# A nanobody against very short patch repair endonuclease, swap by swap

The target, very short patch repair endonuclease from *Chryseolinea soli* (possibly one domain of it): MDTVTKEKRSWMMSRVGPKNTAPERILSRLLRKNKIRYRKHLKSLPGTPDFTLSELRTVIFVHGCFWHGHKNCKYYKLPDTNSVFWKQKVEANRLRDRTKSRVLKKAGWRVVTVWQCQLRKSEFLDKLFTKLTSE

The starting nanobody: QVQLVESGGGLVQAGGSLRLSCVVSGSVSDIILMGWYRQAPGKQRELVAAIDGFGETAYVDSVKGRFTISKDNAKKTVYLQMNSLKPEDTADYFCNLLAYNGGYRDVWGQGTQVTVSS

The two are predicted to dock like this:
């Protein structure tokens, strides 16, 4: 795989706006290919999950590794400039993520988190599909 | 070698608008975060707005509702739309890129001056 291909994929990782990002389109394609029904950004559920798989009683959150503080990930490094702001912002996001997950689990949903870095790995996508359909 | 070139600064009256552009040239992969920072005379450089690879954004309180950060992947460009400009927004504006390619790379542009007259 050449460097130009990686560079283009990095730049094209997201689209304008907060919804229907490139990572979400990758996951949408996987779900459709495997005939898994889903709703995107269902506002009637706590936290507005990126994907709701009602037949599997499962919600999926797709997280950017920097923004949601994916520990031990190369895509998670706090900028040196304004570090207090960034630390507080990421910690607030992580708290919000935990709260959303807790509420949804109490409501009987299986909560699956998919990180930005995981969507680049075909092995992960295969394992994710197996996990979703085997339970 | 990655370079950032800012443009779009200038003199504008209070209440006016400007759109800053930051063009990324050279080879770069795995961009983690891009942002706009500003530095007024006698002050330290401060964050204005940032956008990550997923398109999620953050703004400091003083610019929320007035400034919008966005990107165009095809043009390798990040924008800062600045509306309802105030004299307090007068500063040098710098584009910043944080990326990972076998190591972390923190790249800064040379800046573009924004002057808001009352």
């Amino acid at each position: 795989m050449d460097t130009v291909t990686k560079e283009k994929r990095s730049w094209m990782m997201s689209r304008v706006g907060p919804k229907n990002t490139a990572p979400e389109r990758i996951l949408s394609r996987l779900l459709r290919k495997n005939k898994i029904r889903y709703r995107k950004h269902l506002k009637s559920l706590p936290g507005t999950p990126d994907f709701t798989l009602s037949e599997l009683r499962t919600v999926i959150f797709v997280h950017g590794c920097f923004w949601h503080g994916h520990k031990n990930c190369k895509y998670y490094k706090l900028p040196d400039t304004n570090s207090v702001f960034w630390k507080q912002k990421v910690e607030a996001n992580r708290l919000r993520d935990r709260t959303k997950s807790r509420v949804l689990k109490k409501a009987g949903w299986r909560v699956v988190t998919v990180w930005q870095c995981q969507l680049r790995k075909s092995e992960f996508l295969d394992k994710l599909f197996t996990k979703l359909t085997s339970e | 070698q990655v370079q950032l070139v800012e443009s779009g600064g200038g003199l504008v009256q209070a209440g006016g608008s400007l759109r800053l552009s930051c063009v990324v040239s050279g080879s770069v992969s795995d961009i983690i975060l891009m942002g706009w920072y500003r530095q007024a005379p006698g002050k330290q450089r401060e964050l204005v707005a940032a956008i990550d690879g997923f398109g999620e954004t953050a703004y400091v309180d003083s610019v929320k509702g007035r400034f919008t950060i966005s990107k165009d992947n095809a043009k390798k460009t990040v924008y800062l739309q600045m509306n309802s400009l105030k004299p307090e927004d007068t500063a040098d504006y710098f584009c910043n890129l944080l990326a990972y390619n076998g190591g972390y790379r923190d790249v800064w542009g040379q800046g573009t001056q924004v002057t808001v007259s009352s």

The site included the target's helical residues Pro23, Phe66, Trp67, Phe85, Trp86 and Gln116, a little strand at Val62 and His63, and loops carrying Lys74, Tyr75, Lys77 and Arg120. Every structure and binding outcome described here was computed, and none was measured. Residues are numbered sequentially along each chain, without an antibody numbering scheme, and all swaps were in the binder.

## Ile31Asp/Ile32Phe

This CDR1 pair scored far below the starting design. Ile31 had rested against target Trp11, and Ile32 against target Phe66 and Tyr75. The variant could not be placed reliably, so its contacts are unknown. A charge beside a tryptophan or extra bulk between two rings could have been costly, but neither swap was tested alone.

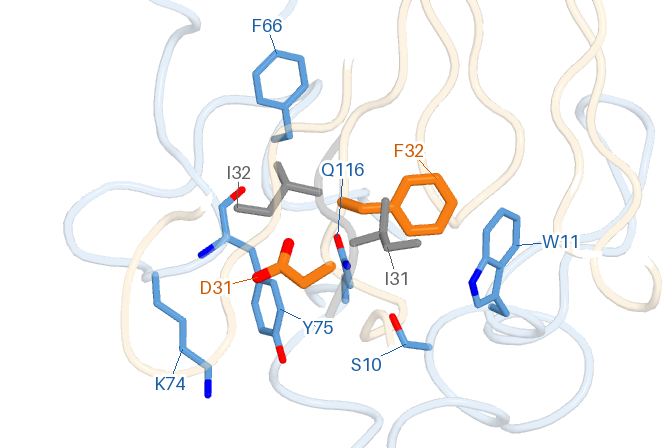
Ile31Asp/Ile32Phe laid onto the earlier pose, with old side chains gray, new ones orange and target residues, including Trp11, Phe66 and Tyr75, blue. In every panel, a dashed line is a polar contact in that particular model; the text goes by what most predictions agree on, which may be fewer bonds.

## Met34Leu

Met34Leu left predicted binding about the same. The methionine had touched target Trp11, whereas leucine found no consistent partner, and binder Glu56 lost its hydrogen bond to target Trp67. Neither contact seems to have been essential, and the starting design remained the current lead.

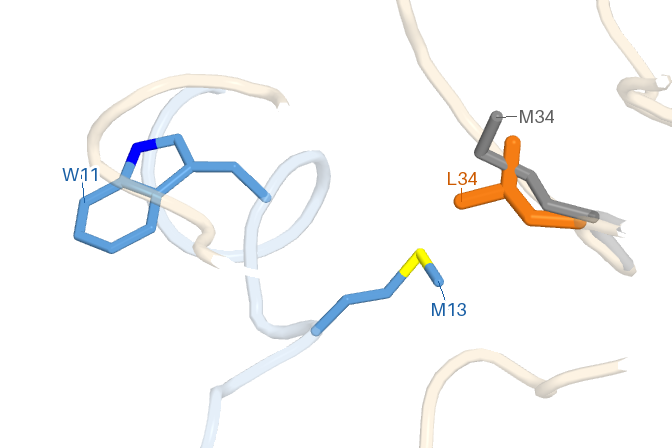
Met34Leu beside target Trp11 and Met13.

## Ile32Asn

With Ile32Asn, the design scored level with the current lead. Asparagine gave up the packing against target Phe66 and Tyr75 for a hydrogen bond to the Tyr75 backbone. Binder Phe54 and Ala58 reached target Thr21 and Phe85, respectively, while the Glu56 hydrogen bond disappeared again. Gains and losses may have cancelled, and the swap was not kept.

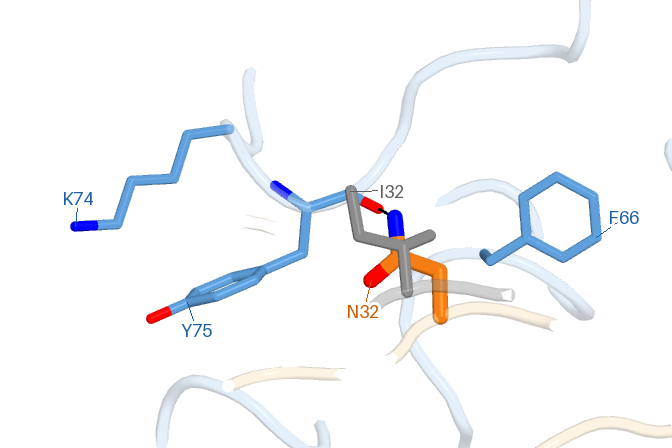
Ile32Asn with target Phe66, Lys74 and Tyr75.

## Val28Asn/Thr57Ser

Together these swaps made no appreciable difference to the prediction and were set aside. Val28 had only grazed target Glu7 and Trp11, and Asn28 held no lasting contact. Position 57 brushed target Trp67 with either side chain. That tryptophan exchanged its hydrogen bond to the binder's Glu56 side chain for bonds to Asp52 and the Glu56 backbone, and also met Leu33, all without evident benefit.

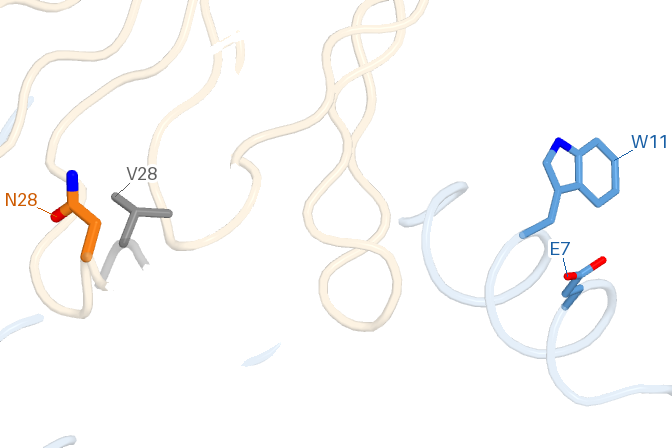
Val28Asn near target Glu7 and Trp11.

## Tyr104Asp

Tyr104Asp, in CDR3, brought a large predicted loss. The tyrosine had lain against target Lys74 and Lys77 and hydrogen-bonded to the Lys74 backbone, while the aspartate variant gave no trustworthy pose. An acid might seem a natural partner for two lysines, but much of a lysine is hydrocarbon, and this position may have needed to cover those nonpolar stems.

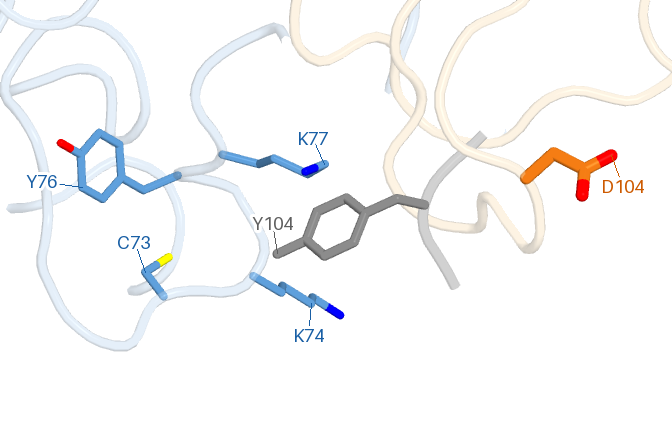
Tyr104Asp laid onto the earlier pose, near target Lys74, Tyr76 and Lys77.

## Glu56Ser

The modelled interface improved with Glu56Ser, and this CDR2 variant became the current lead. Glutamate had both packed against target Trp67 and hydrogen-bonded to it; serine kept only the packing. Binder Ile31 and Met34 now touched target Met12, and Ala58 touched target Phe85. Perhaps holding a charged group beside the ring had cost more in lost hydration than the hydrogen bond repaid.

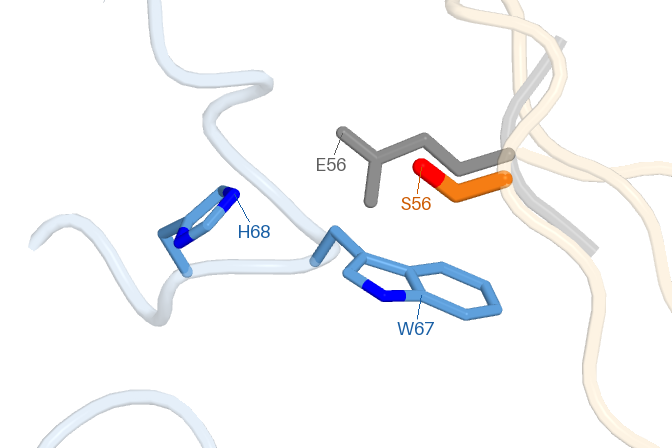
Glu56Ser beside target Trp67 and His68.

## Tyr104Val

Tyr104Val produced a predicted gain and was carried forward with Ser56. Valine stayed against target Lys77 but lost both of the tyrosine's interactions with Lys74. The nanobody shifted, giving its Ile31 backbone a hydrogen bond to target Gln116, while Met34 left target Trp11 and both Met12 contacts went. Set beside the aspartate result, this suggests that nonpolar character mattered more here than the ring or its hydroxyl.

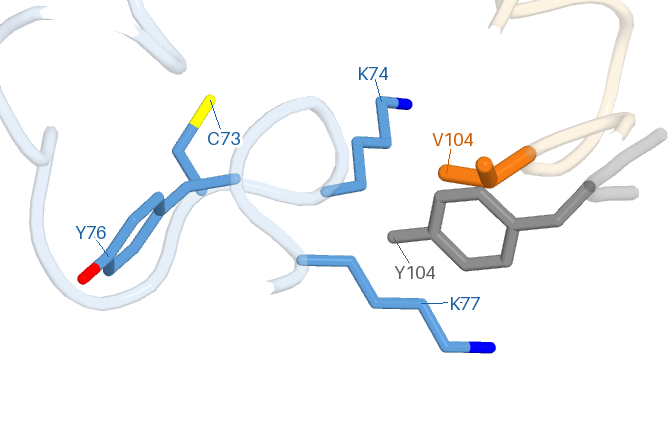
Tyr104Val with target Lys74, Tyr76 and Lys77.

## Phe54Met/Tyr100Trp

This variant scored about even with the current lead and was not adopted. Phe54 had contacted target Pro23, Val62, His63, Gly64 and Gln116, of which methionine retained Pro23 and Val62. Trp100 lay against target Lys74 and Tyr75, as the tyrosine had. The pose moved, and binder Ala58 left target Trp86. Both swaps may have been tolerated, or one may have offset the other.

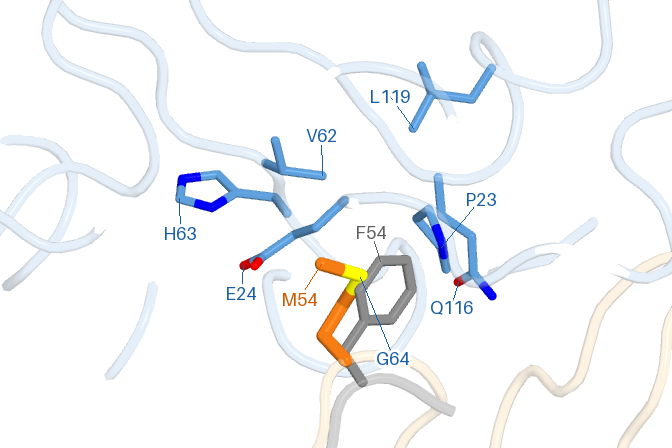
Phe54Met among target Pro23, Val62, His63, Gly64 and Gln116.

## Ser56Val

With Ser56Val the modelled interface deteriorated sharply. Valine still touched target Trp67, but the binder moved. It lost the Ile31 backbone bond to target Gln116, the Phe54 contact with target Val62 and the Ala58 contact with target Phe85. New contacts from Asp52 to target Trp67, and from Asn73 to target Ser14 and Arg15, did not compensate. Valine branches right next to the backbone, which may have been awkward here.

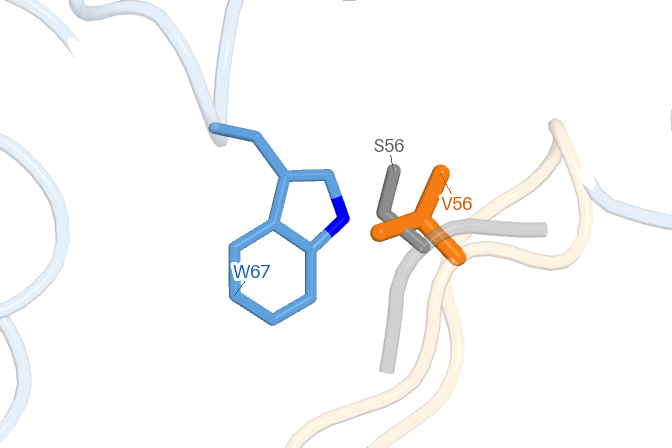
Ser56Val against target Trp67.

## Leu33Phe

Leu33Phe was expected to hurt binding badly. Leucine had sat among target Phe66, Trp67 and Trp86. Phenylalanine, in a shifted pose, kept Phe66 and Trp86 but met Pro79 in place of Trp67. An aromatic cluster does not always welcome another ring, and this one probably suited the smaller, more flexible leucine.

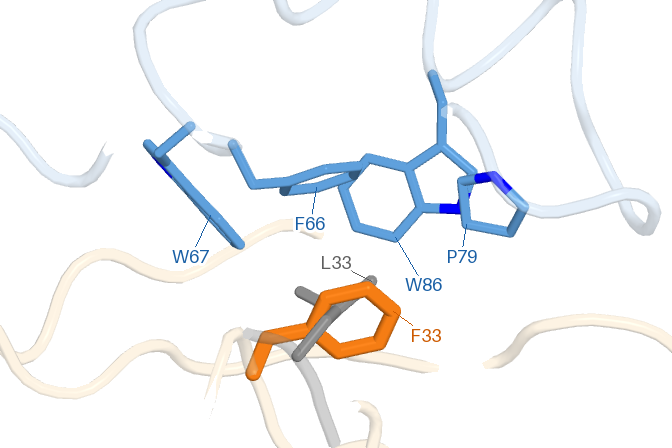
Leu33Phe among target Phe66, Trp67, Pro79 and Trp86.

## Ala58Leu/Val104Leu

These two enlargements gave a large predicted loss. Ala58 had fitted against target Trp67, Phe85 and Trp86, and leucine traded Trp86 for Lys89. Leu104 touched target Lys77 just as valine had. As the pose changed, binder framework residue Leu47 stopped packing against target Asn82, although Tyr37 gained a hydrogen bond to target Trp86. Crowding at 58 is a plausible cause, but the swap at 104 cannot be excluded.

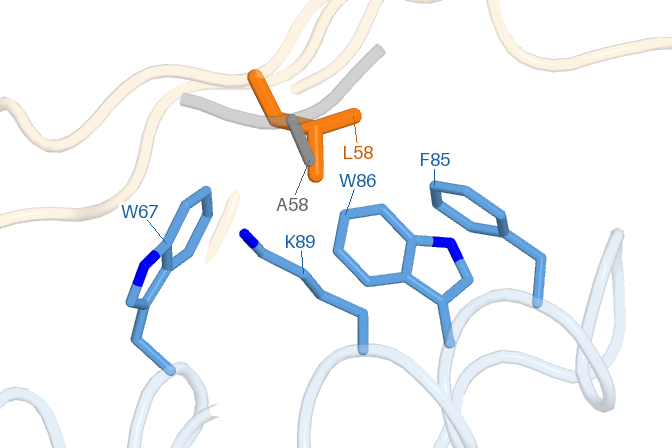
Ala58Leu with target Trp67, Phe85, Trp86 and Lys89.

## Ser56Met

Ser56Met was neutral in the prediction, so serine stayed. The pose shifted, and methionine lay against target Trp67 as serine had. Since this larger nonpolar residue was tolerated, neither size nor hydrophobicity alone explains the valine result. The residues tried at 56 are consistent with a preference for an uncharged side chain without a branch near the backbone.

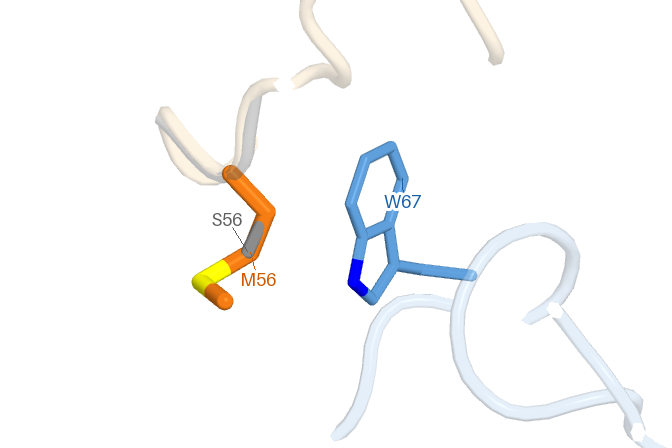
Ser56Met beside target Trp67, with the old binder laid onto the new pose.

## Ser29Gln/Ile31Val

This CDR1 pair scored above the current lead and replaced it. Ser29 had only skimmed target Arg120, whereas Gln29 made a backbone hydrogen bond to it. Val31 preserved the backbone bond to target Gln116, and in the adjusted pose binder Val104 reached target Lys74. Because both bonds used the backbone, the benefit may have come from how the loop sat, though neither swap can be credited separately.

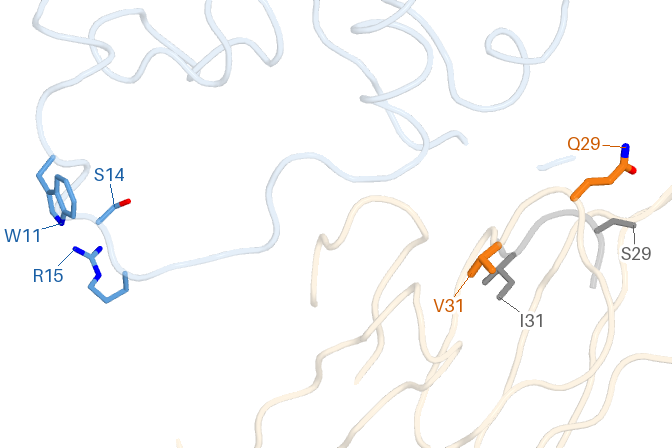
Ser29Gln/Ile31Val shown with target Trp11, Ser14 and Arg15.

## Arg105Leu

Predicted binding hardly moved with Arg105Leu, which was not retained. Neither side chain made a sustained contact with the target, so this CDR3 position probably contributed little to the interface.

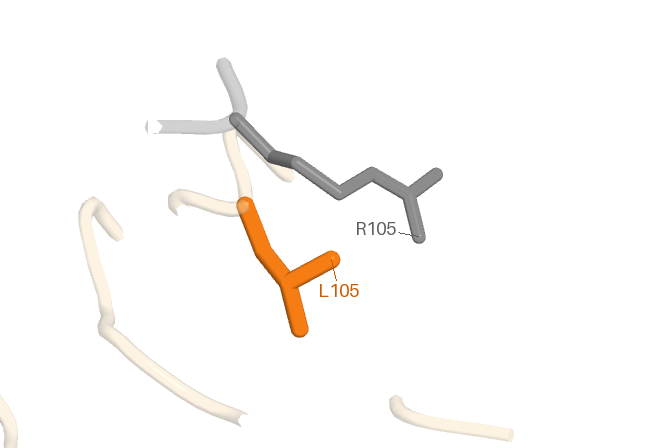
Arg105Leu, with no target residue near enough to be drawn.

## Gly53Leu

Gly53Leu scored below the current lead. Glycine had scarcely met target Pro23, while leucine pressed against both Pro23 and Gln116. The binder shifted, however: Phe54 lost target Leu119, and Val104 moved from target Lys74 to Tyr75. Filling an apparent gap may have displaced better contacts or strained a turn that relied on glycine's flexibility.

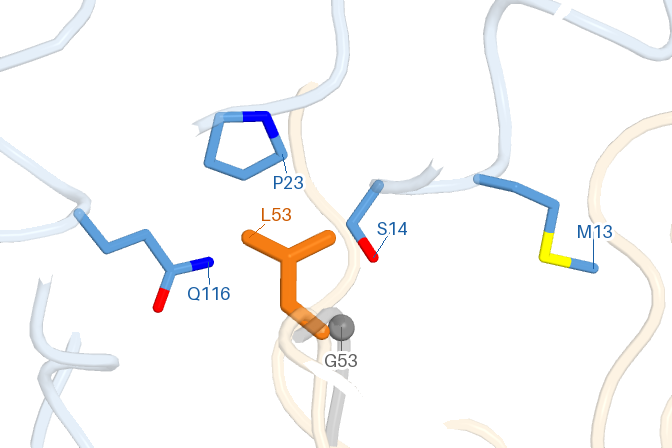
Gly53Leu near target Pro23 and Gln116, with the old binder laid onto the new pose.

## Ala58Asp/Asp106Glu

Ala58Asp/Asp106Glu was a predicted loss. Asp58 kept target Trp67 and formed a salt bridge with Lys89, but gave up alanine's contacts with Phe85 and Trp86. Asp106 had lacked a regular partner; Glu106 touched target Pro79 and hydrogen-bonded to the backbone of Asp80, bringing two negative charges close. Elsewhere, binder Tyr37 bonded to target Trp86, Leu98 met target Phe66, and Val104 traded target Lys74 for Tyr75. Lost packing, charge repulsion or both may have outweighed the additions.

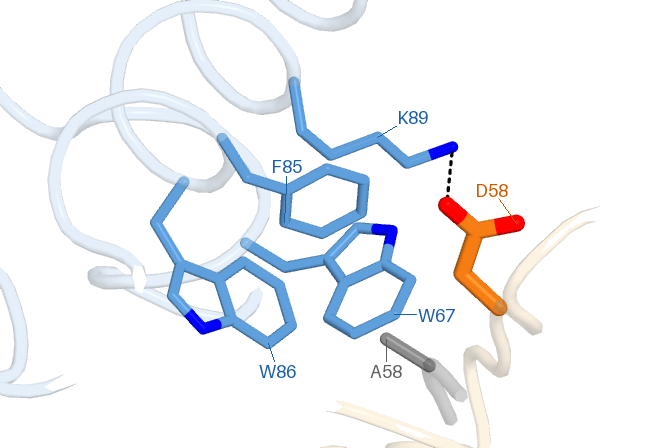
Ala58Asp with target Trp67, Phe85, Trp86 and Lys89.

## The final design and what the target wants

The best design carried Ser29Gln/Ile31Val/Glu56Ser/Tyr104Val. It scored far above the start, and its interface was predicted with confidence.

Its sequence: QVQLVESGGGLVQAGGSLRLSCVVSGSVQDVILMGWYRQAPGKQRELVAAIDGFGSTAYVDSVKGRFTISKDNAKKTVYLQMNSLKPEDTADYFCNLLAYNGGVRDVWGQGTQVTVSS

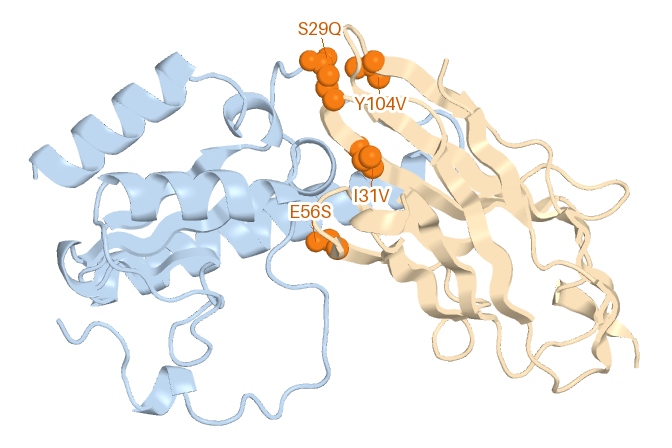
The whole final complex, with the target pale blue, the binder pale orange and side chains that differ from the start as orange spheres.

The predictions favored covering the target's aromatic patch of Phe66, Trp67, Phe85 and Trp86 with small or aliphatic side chains. Binder Ile32, Leu33, Leu47, Ala50 and Ala58 did this, with Asp52 and Ser56 also against Trp67. Position 56 did best with serine or methionine, both uncharged and unbranched. Phe54 covered a second patch around target Pro23, Val62 and Leu119, and framework residues Tyr37 and Leu47 held target Thr81 and Asn82.

The favored polar contacts came largely from CDR1, with backbone hydrogen bonds from positions 29 and 31 to target Arg120 and Gln116, and an acid at 30 that paired with Arg120 and bonded to Tyr75. In CDR3, the predictions favored an aromatic residue at 100 against target Tyr75 and a compact nonpolar one at 104 against target Lys74.

They disfavored phenylalanine at 33, leucine at 53, valine at 56 and aspartate at 104. Paired swaps also cautioned against bulk or charge at 58, and against aspartate at 31 with phenylalanine at 32. On this surface, a close fit of modest side chains generally scored above added bulk or acids placed near the target's lysines.